Biochemist: The target is the pyocin activator protein PrtN from Gammaproteobacteria: MMTVPFANSSIASLISVKFNHAPLISVVDIAVEYLGLTPSTAKRKARNNELPFPVFRLSDSQKAPWLVTFEHFVEYVERVASMSHNDWICMQC

The starting antibody Fv, numbered sequentially along each chain, is: VH: EVTLKESGPALVKPTQTLTLTCTFSGFSLSSSRISAGWIRQPPGKALEWLANILWDDFKFYNPSLKNRLTISKDTSKNQVVLTMTNMDPVDTATYYCARDDRFQFDVWGQGTMVTVSS VL: DIQMTQSPSSLSASVGDRVTITCLASEDIMYFLAWYQQKPGKAPKLLIYAASNLQSGVPSRFSGSGSGTDYTLTISSLQPEDFATYYCQQNVFYPWTFGGGTKVEIK

Backbone model:
Amino acid sequence: MMTVPFANSSIASLISVKFNHAPLISVVDIAVEYLGLTPSTAKRKARNNELPFPVFRLSDSQKAPWLVTFEHFVEYVERVASMSHNDWICMQC
Amino acid sequence: EVTLKESGPALVKPTQTLTLTCTFSGFSLSSSRISAGWIRQPPGKALEWLANILWDDFKFYNPSLKNRLTISKDTSKNQVVLTMTNMDPVDTATYYCARDDRFQFDVWGQGTMVTVSS
Amino acid sequence: DIQMTQSPSSLSASVGDRVTITCLASEDIMYFLAWYQQKPGKAPKLLIYAASNLQSGVPSRFSGSGSGTDYTLTISSLQPEDFATYYCQQNVFYPWTFGGGTKVEIK
């Protein structure tokens, strides 16, 4: 378990700090903040498996939050960063 | 240089199950964080995305195909496999596999024509 | 599903002409837009990724632009080898979807 933030330029380390080293991240939170979706749109896309990363819930309850693993979200961000040389800081520069 | 090659039957009867294999050359599926996908194109028509398999084996399917699709990866054979059940004449198309590198299909196989008829 | 409306469906142009093809998404796709070229009997070839980035080995006469829902492929000076069908594709939300294609014919 990582108890101290990484001091490096990796986007993965910065994301880990942002989410307080959580292994599971709220899909609605990241969709609203980073994908520009409303909460209802984020939930609908999660339910329909339309988001650009794998999502799941820990129970069958309709109130259970949609989650993404830290690893899958980091992979998504890294793929996005590699697509645009002008819009993102290069993670391996 | 990376190449992909599709293989499978050219003719399938209605209701049968189609199995297509995509073999990678010049690139190892076991040593890379690369995803792959399948796309089809009916004669004279537009491209239609079918499925992706991520480097960690997570899968996405086109929901319009009613759970008829299964995509899998055999890294020991450097292959990606698509299975499509309950074939129908409307499924007649050229089937392509492609490498998904950072959200786009940067390398495509030559395609294999599959005809579905009685 | 995100509908991709591509226009025109076909066009004819002379060598040297500037050609513009448009692709309209039914919702914001945030630059997750690829352009492919497909010649008869051949597999598609990636031209442009992330709306505006030129794939390695693609001639500089090809360029992409746009944002939100509206995207454009431009060929600044059409060459005889550019006779092909062009497809846009969104790759941010599943299912990934393609436009209907634009057939470019050289006069």

All structures and outcomes here are computed, with nothing measured in a lab.

What does VH F58N + R102L do?

Structural biologist: Predicted affinity falls sharply. In the starting design, VH F58 in CDR-H2 rests on the target's P54, and VH R102 in CDR-H3 lies against its S82. The variant cannot be placed reliably, so its contacts are unknown, and neither mutation can be blamed alone.

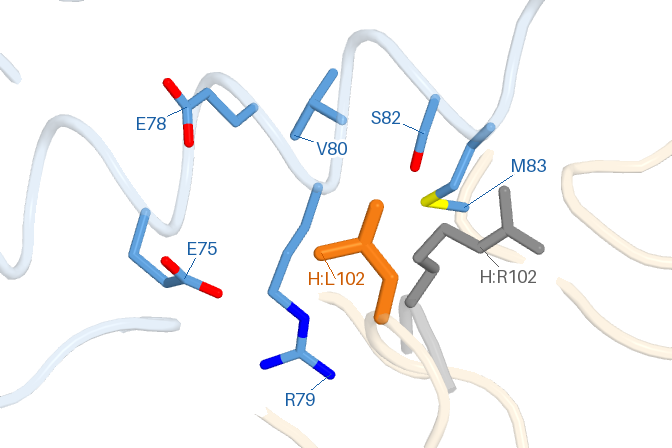
VH R102L overlaid on the earlier pose, with the old side chain gray, the new one orange, and target residues including R79, S82 and M83 blue. Here and below, any dashes link polar atoms that lie close in one sampled model; only those that persist from model to model count as bonds in the text.

Biochemist: What about VH I34V + W55Y?

Structural biologist: It ranks about the same and is not kept. Neither residue at VH 34 in CDR-H1 makes steady target contact. In CDR-H2, tyrosine preserves the tryptophan's packing against target E75, but not its hydrogen bond there or its contact with E71. VH R33 also loses its salt bridge to target E71, which suggests these interactions are dispensable.

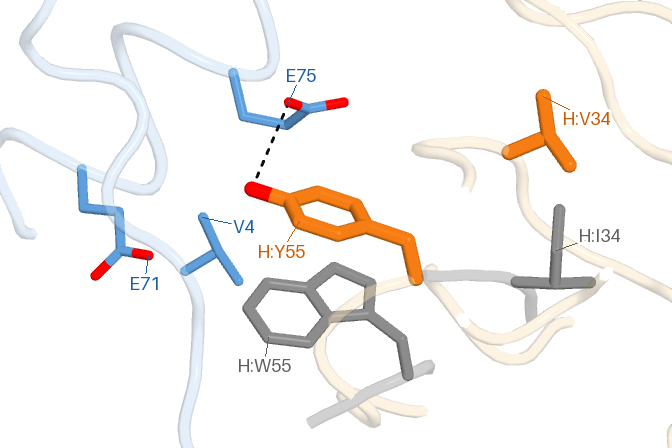
VH I34V + W55Y with target V4, E71 and E75.

Biochemist: And VH F103Y + VL F93P?

Structural biologist: This pair is predicted to bind much worse. VH F103 in CDR-H3 sits against the target's helical Y76, R79, V80 and M83, while VL F93 in CDR-L3 meets its L37, K45, L51 and P52. No dependable pose emerges. A hydroxyl may suit the first, largely nonpolar patch poorly, and proline may leave the second uncovered.

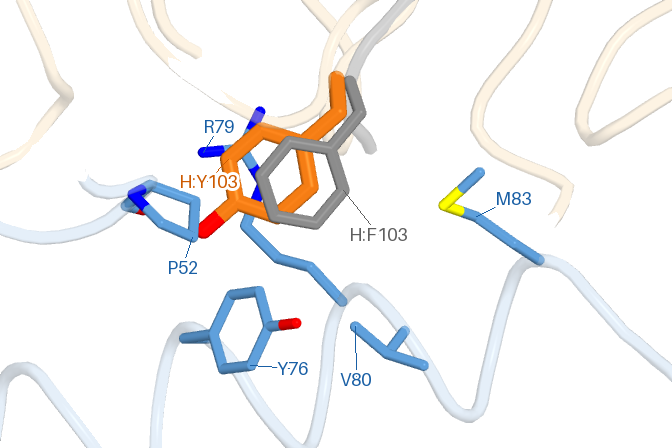
VH F103Y overlaid on the earlier pose, with target Y76, R79, V80 and M83.

Biochemist: How does VH F103W + VL F93H fare?

Structural biologist: It ranks far lower, with no trustworthy placement. Both replacements are aromatic, so rings alone apparently cannot stand in for these phenylalanines. Tryptophan could be too bulky against the target helix, or histidine too polar beside the target's L37 and L51.

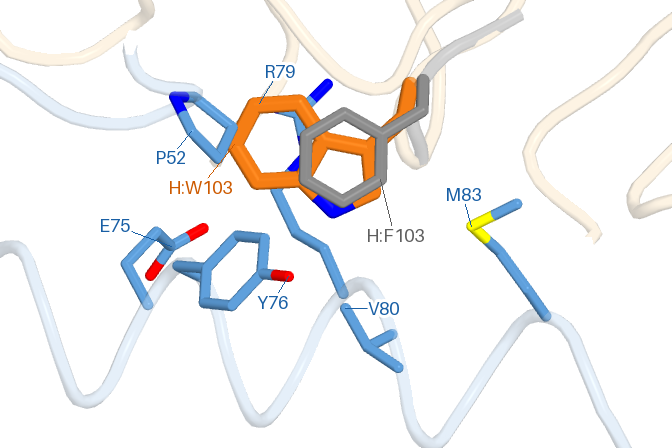
VH F103W overlaid on the earlier pose, with target Y76, R79, V80 and M83.

Biochemist: What happens with VH D56T + VL N53I?

Structural biologist: Predicted affinity is lower. VH D56 in CDR-H2 hydrogen-bonds to target H72, and VL N53 in CDR-L2 to the backbone of target M83. Threonine removes the charge, and isoleucine's side chain cannot hydrogen-bond. Either could matter, but the new pose is too uncertain to say.

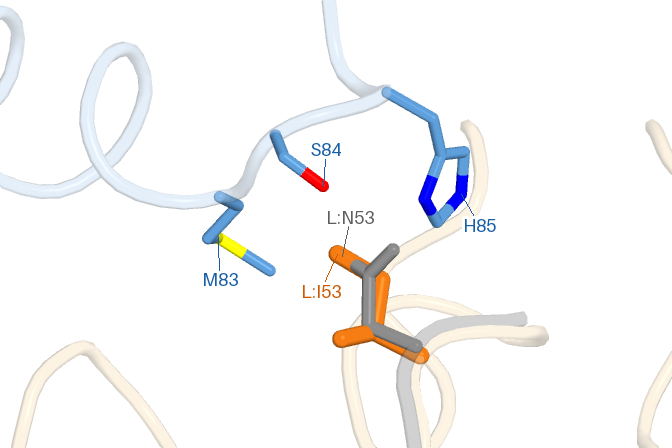
VL N53I with target M83, S84 and H85.

Biochemist: And VH F58L + Q104Y?

Structural biologist: That is computed to be strongly unfavorable. Leucine replaces the ring lying on target P54, while tyrosine adds bulk in CDR-H3 where glutamine only grazes target M83. The new contacts cannot be read with confidence. Both variants lacking VH F58 fall steeply, hinting that its ring matters, though each carries another mutation.

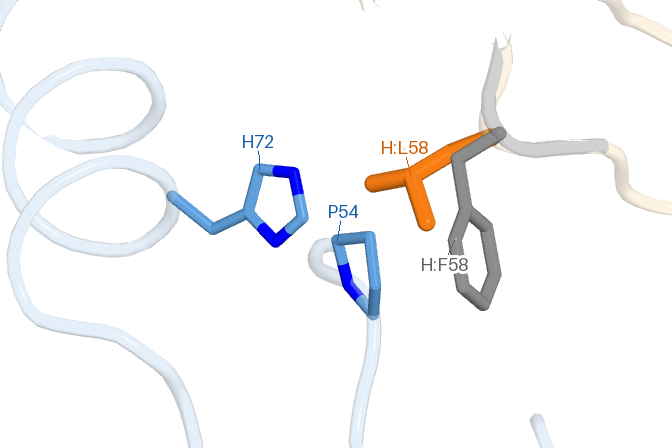
VH F58L overlaid on the earlier pose, with target P54 and H72.

Biochemist: What does VL F32I + Y49L give?

Structural biologist: The variant is predicted to bind worse. VL F32 in CDR-L1 covers the target's V80 and M83, and framework VL Y49 also leans on that methionine. Aromatic faces pair well with methionine, and smaller, branched side chains may enclose it less well, although there is no reliable pose to confirm this.

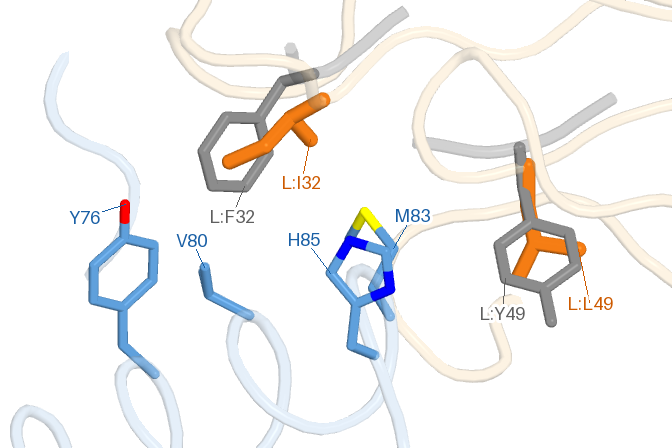
VL F32I + Y49L with target Y76, V80, M83 and H85.

Biochemist: What about VH F103Q alone?

Structural biologist: Predicted affinity falls steeply, and no convincing complex forms. Here the loss belongs to a single position. A flexible polar amide probably cannot replace the phenyl ring against the target's Y76, V80, M83 and R79.

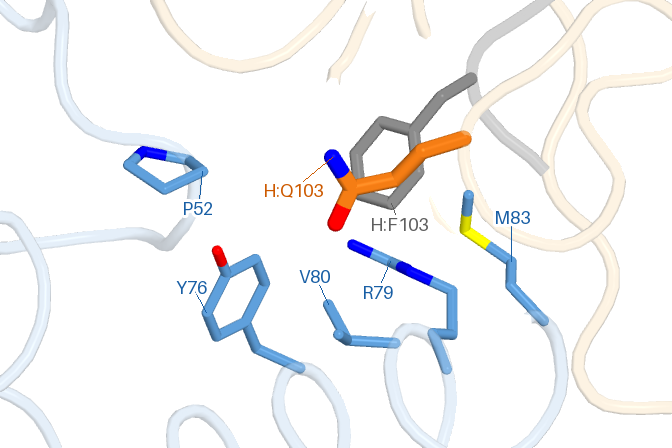
VH F103Q with target P52, Y76, R79, V80 and M83.

Biochemist: And VH R102F + VL A50W?

Structural biologist: It ranks far lower, so the starting design remains the best design so far. VH R102 originally touches target S82, and little VL A50 in CDR-L2 fits against target M83. Tryptophan may crowd that spot, or the arginine may be missed. With the pose unresolved, both remain possible.

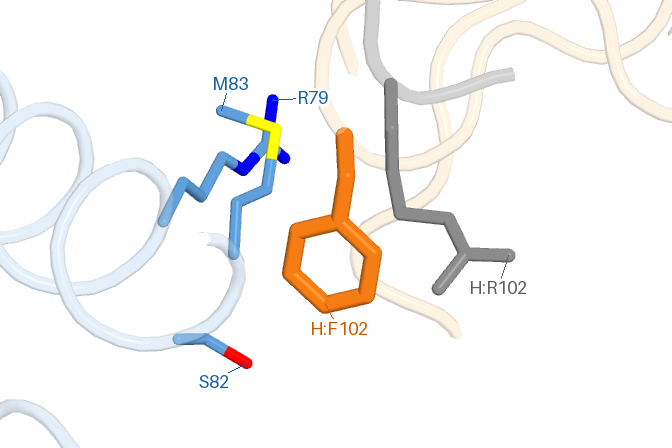
VH R102F with target R79, S82 and M83.

Biochemist: How does VH S35I + VL N53R do?

Structural biologist: Predicted affinity rises, making this the best design so far. In CDR-H1, serine has no steady target contact, whereas the larger isoleucine reaches target R79. VL R53 trades the asparagine's hydrogen bond to the target's M83 backbone for packing against S84. Added packing may explain the gain, but the credit cannot be divided.

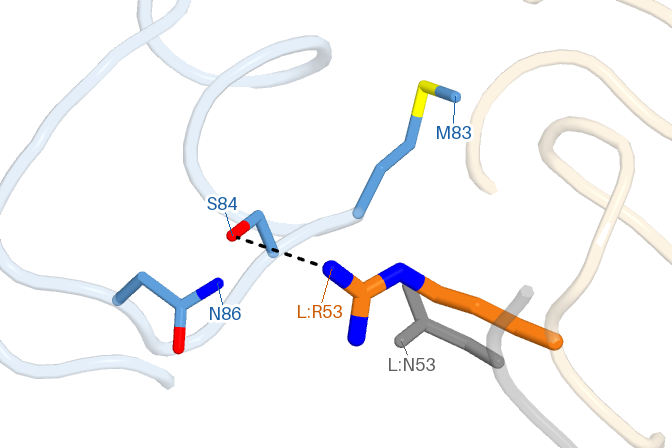
VL N53R with target M83, S84 and N86.

Biochemist: On that background, what does VH L54W + VL N91G do?

Structural biologist: It is predicted to bind better, and both mutations carry forward. In CDR-H2, leucine touches only the target's P54, while tryptophan spans F53, P54 and H72. VL 91 in CDR-L3 has no steady target contact either way. The broad indole is a plausible cause, though glycine could help indirectly.

Elsewhere, VH R33 gains a backbone hydrogen bond with target R79, VH R102 settles against that same residue, and VL Y94 meets target P52. The VH D100 salt bridge to target R79 is lost, as is VH W55's contact with target E71.

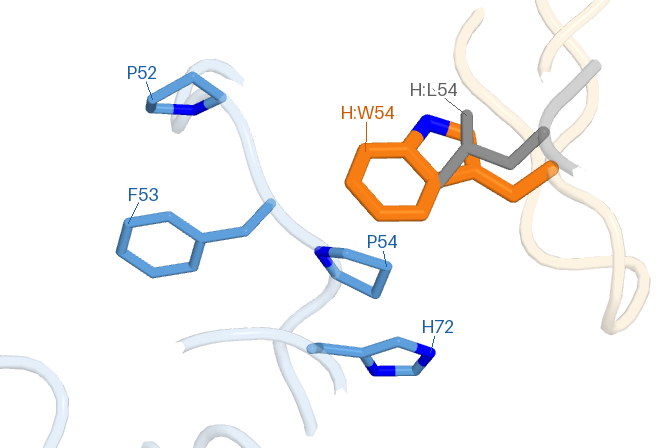
VH L54W with target P52, F53, P54 and H72.

Biochemist: What about VL F32L?

Structural biologist: It ranks lower than the best design so far. Leucine still touches target M83 but loses V80, and added contact between VL Y49 and target M83 does not make up the difference. Reaching the valine seems to matter.

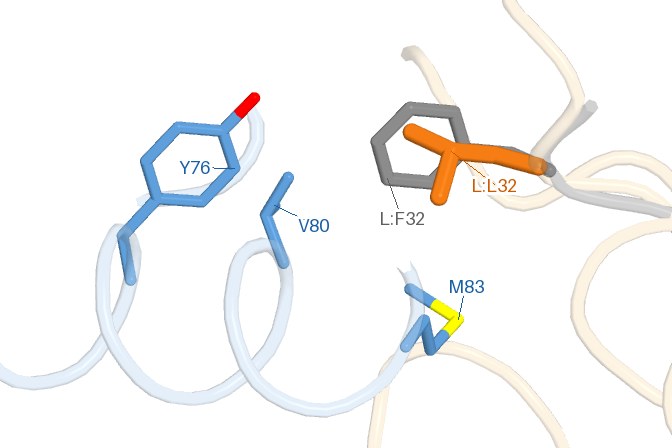
VL F32L with target Y76, V80 and M83.

Biochemist: And VL A50T + W96R?

Structural biologist: The pair is computed to be unfavorable. Threonine only brushes target M83, where alanine packs, and arginine in CDR-L3 loses the tryptophan's faint touch on target P52. The pose shifts: VH R33 lets go of target E75 and R79, and VH I35 also leaves R79. VH D101 and R102 gain backbone hydrogen bonds with target R79 and P52 respectively, and VH R102 meets target E75, but these apparently do not compensate.

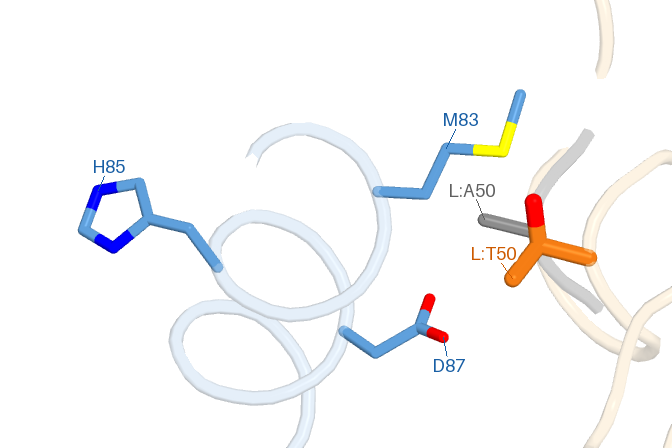
VL A50T with target M83, H85 and D87.

Biochemist: What does VH D100E do?

Structural biologist: Predicted affinity is higher, and this becomes the best design so far. The CDR-H3 aspartate now scarcely reaches target R79, while glutamate forms a salt bridge with it. The charge is unchanged, so the extra methylene probably supplies the reach. The gain comes even though VH R33 and I35 lose their contacts with that arginine.

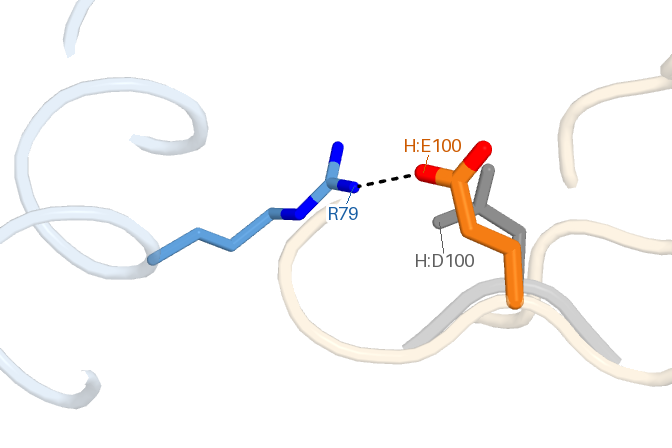
VH D100E with target R79.

Biochemist: How about VH W55Y by itself?

Structural biologist: Predicted affinity is essentially unchanged, so tryptophan stays. Both rings lie against target E75, and tyrosine adds a hydrogen bond to it. That bond may gain little because it replaces bonds to water.

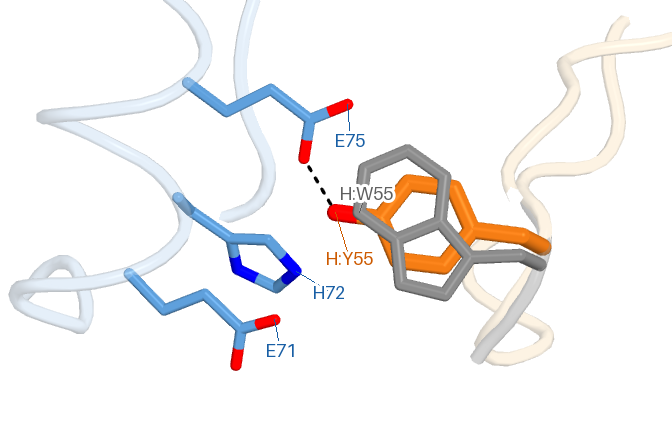
VH W55Y with target E71, H72 and E75.

Biochemist: And VL F32M?

Structural biologist: It ranks about level, and phenylalanine is retained. Methionine keeps contact with both V80 and M83 on the target. Set beside leucine, and less directly the paired isoleucine variant, this suggests that nonpolar reach matters more here than aromaticity.

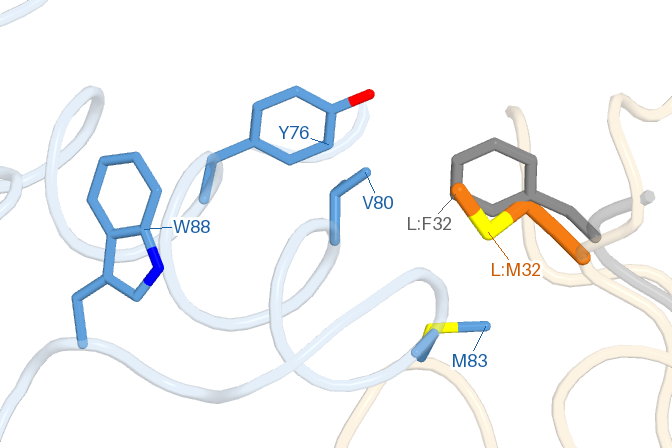
VL F32M with target Y76, V80, M83 and W88.

Biochemist: What happens with VH R33K?

Structural biologist: It is computed to be neutral and is not adopted. By now this CDR-H1 arginine only skims target E75, while lysine makes a salt bridge with target E71. As with the earlier loss of a bridge there, pairing with that glutamate seems to count for little.

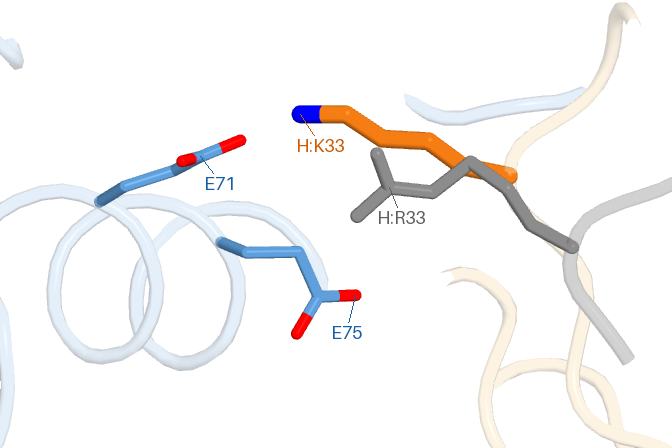
VH R33K with target E71 and E75.

Biochemist: Which design is best overall?

Structural biologist: The one carrying VH S35I + L54W + D100E and VL N53R + N91G. It ranks far higher than the start, though its modelled interface is only moderately confident. Its sequence is: VH: EVTLKESGPALVKPTQTLTLTCTFSGFSLSSSRIIAGWIRQPPGKALEWLANIWWDDFKFYNPSLKNRLTISKDTSKNQVVLTMTNMDPVDTATYYCAREDRFQFDVWGQGTMVTVSS VL: DIQMTQSPSSLSASVGDRVTITCLASEDIMYFLAWYQQKPGKAPKLLIYAASRLQSGVPSRFSGSGSGTDYTLTISSLQPEDFATYYCQQGVFYPWTFGGGTKVEIK

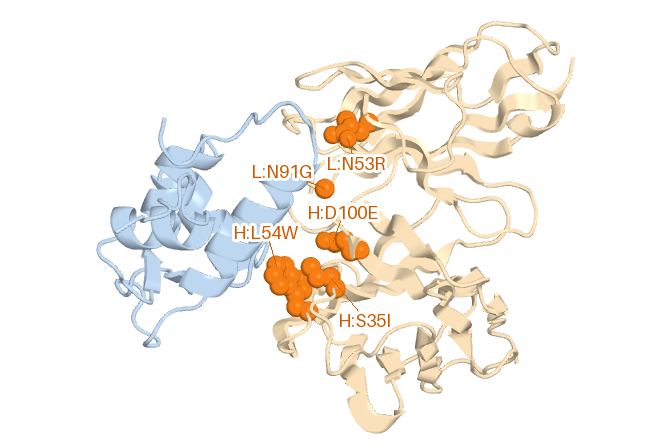
The whole final complex, with the target pale blue, the binder pale orange and the side chains that differ from the start as orange spheres.

Biochemist: So what does this target want from a binder?

Structural biologist: The predictions favor nonpolar cover for the target helix around Y76, V80 and M83. Phenylalanine at VH 103 has the clearest support, along with a long hydrophobic side chain, phenylalanine or methionine, at VL 32. VL Y49, a small VL A50 and VH R102 complete that patch, with VL R53 at its edge. Target R79 favors an acid long enough to reach it, glutamate at VH 100.

Around the target's loop from N49 to P54, the models favor aromatics: VH W54 and F58, and VL F93, although that evidence comes from paired mutations. VH F60 and VL Y94 also sit there but are untested.

The predictions argue against glutamine at VH 103 and shorter, branched side chains at VL 32, and more tentatively against bulk at VL 50 or replacing VH F58, VH R102 or VL F93. Extra polar bonds to the target's E71 and E75 bring no clear predicted gain.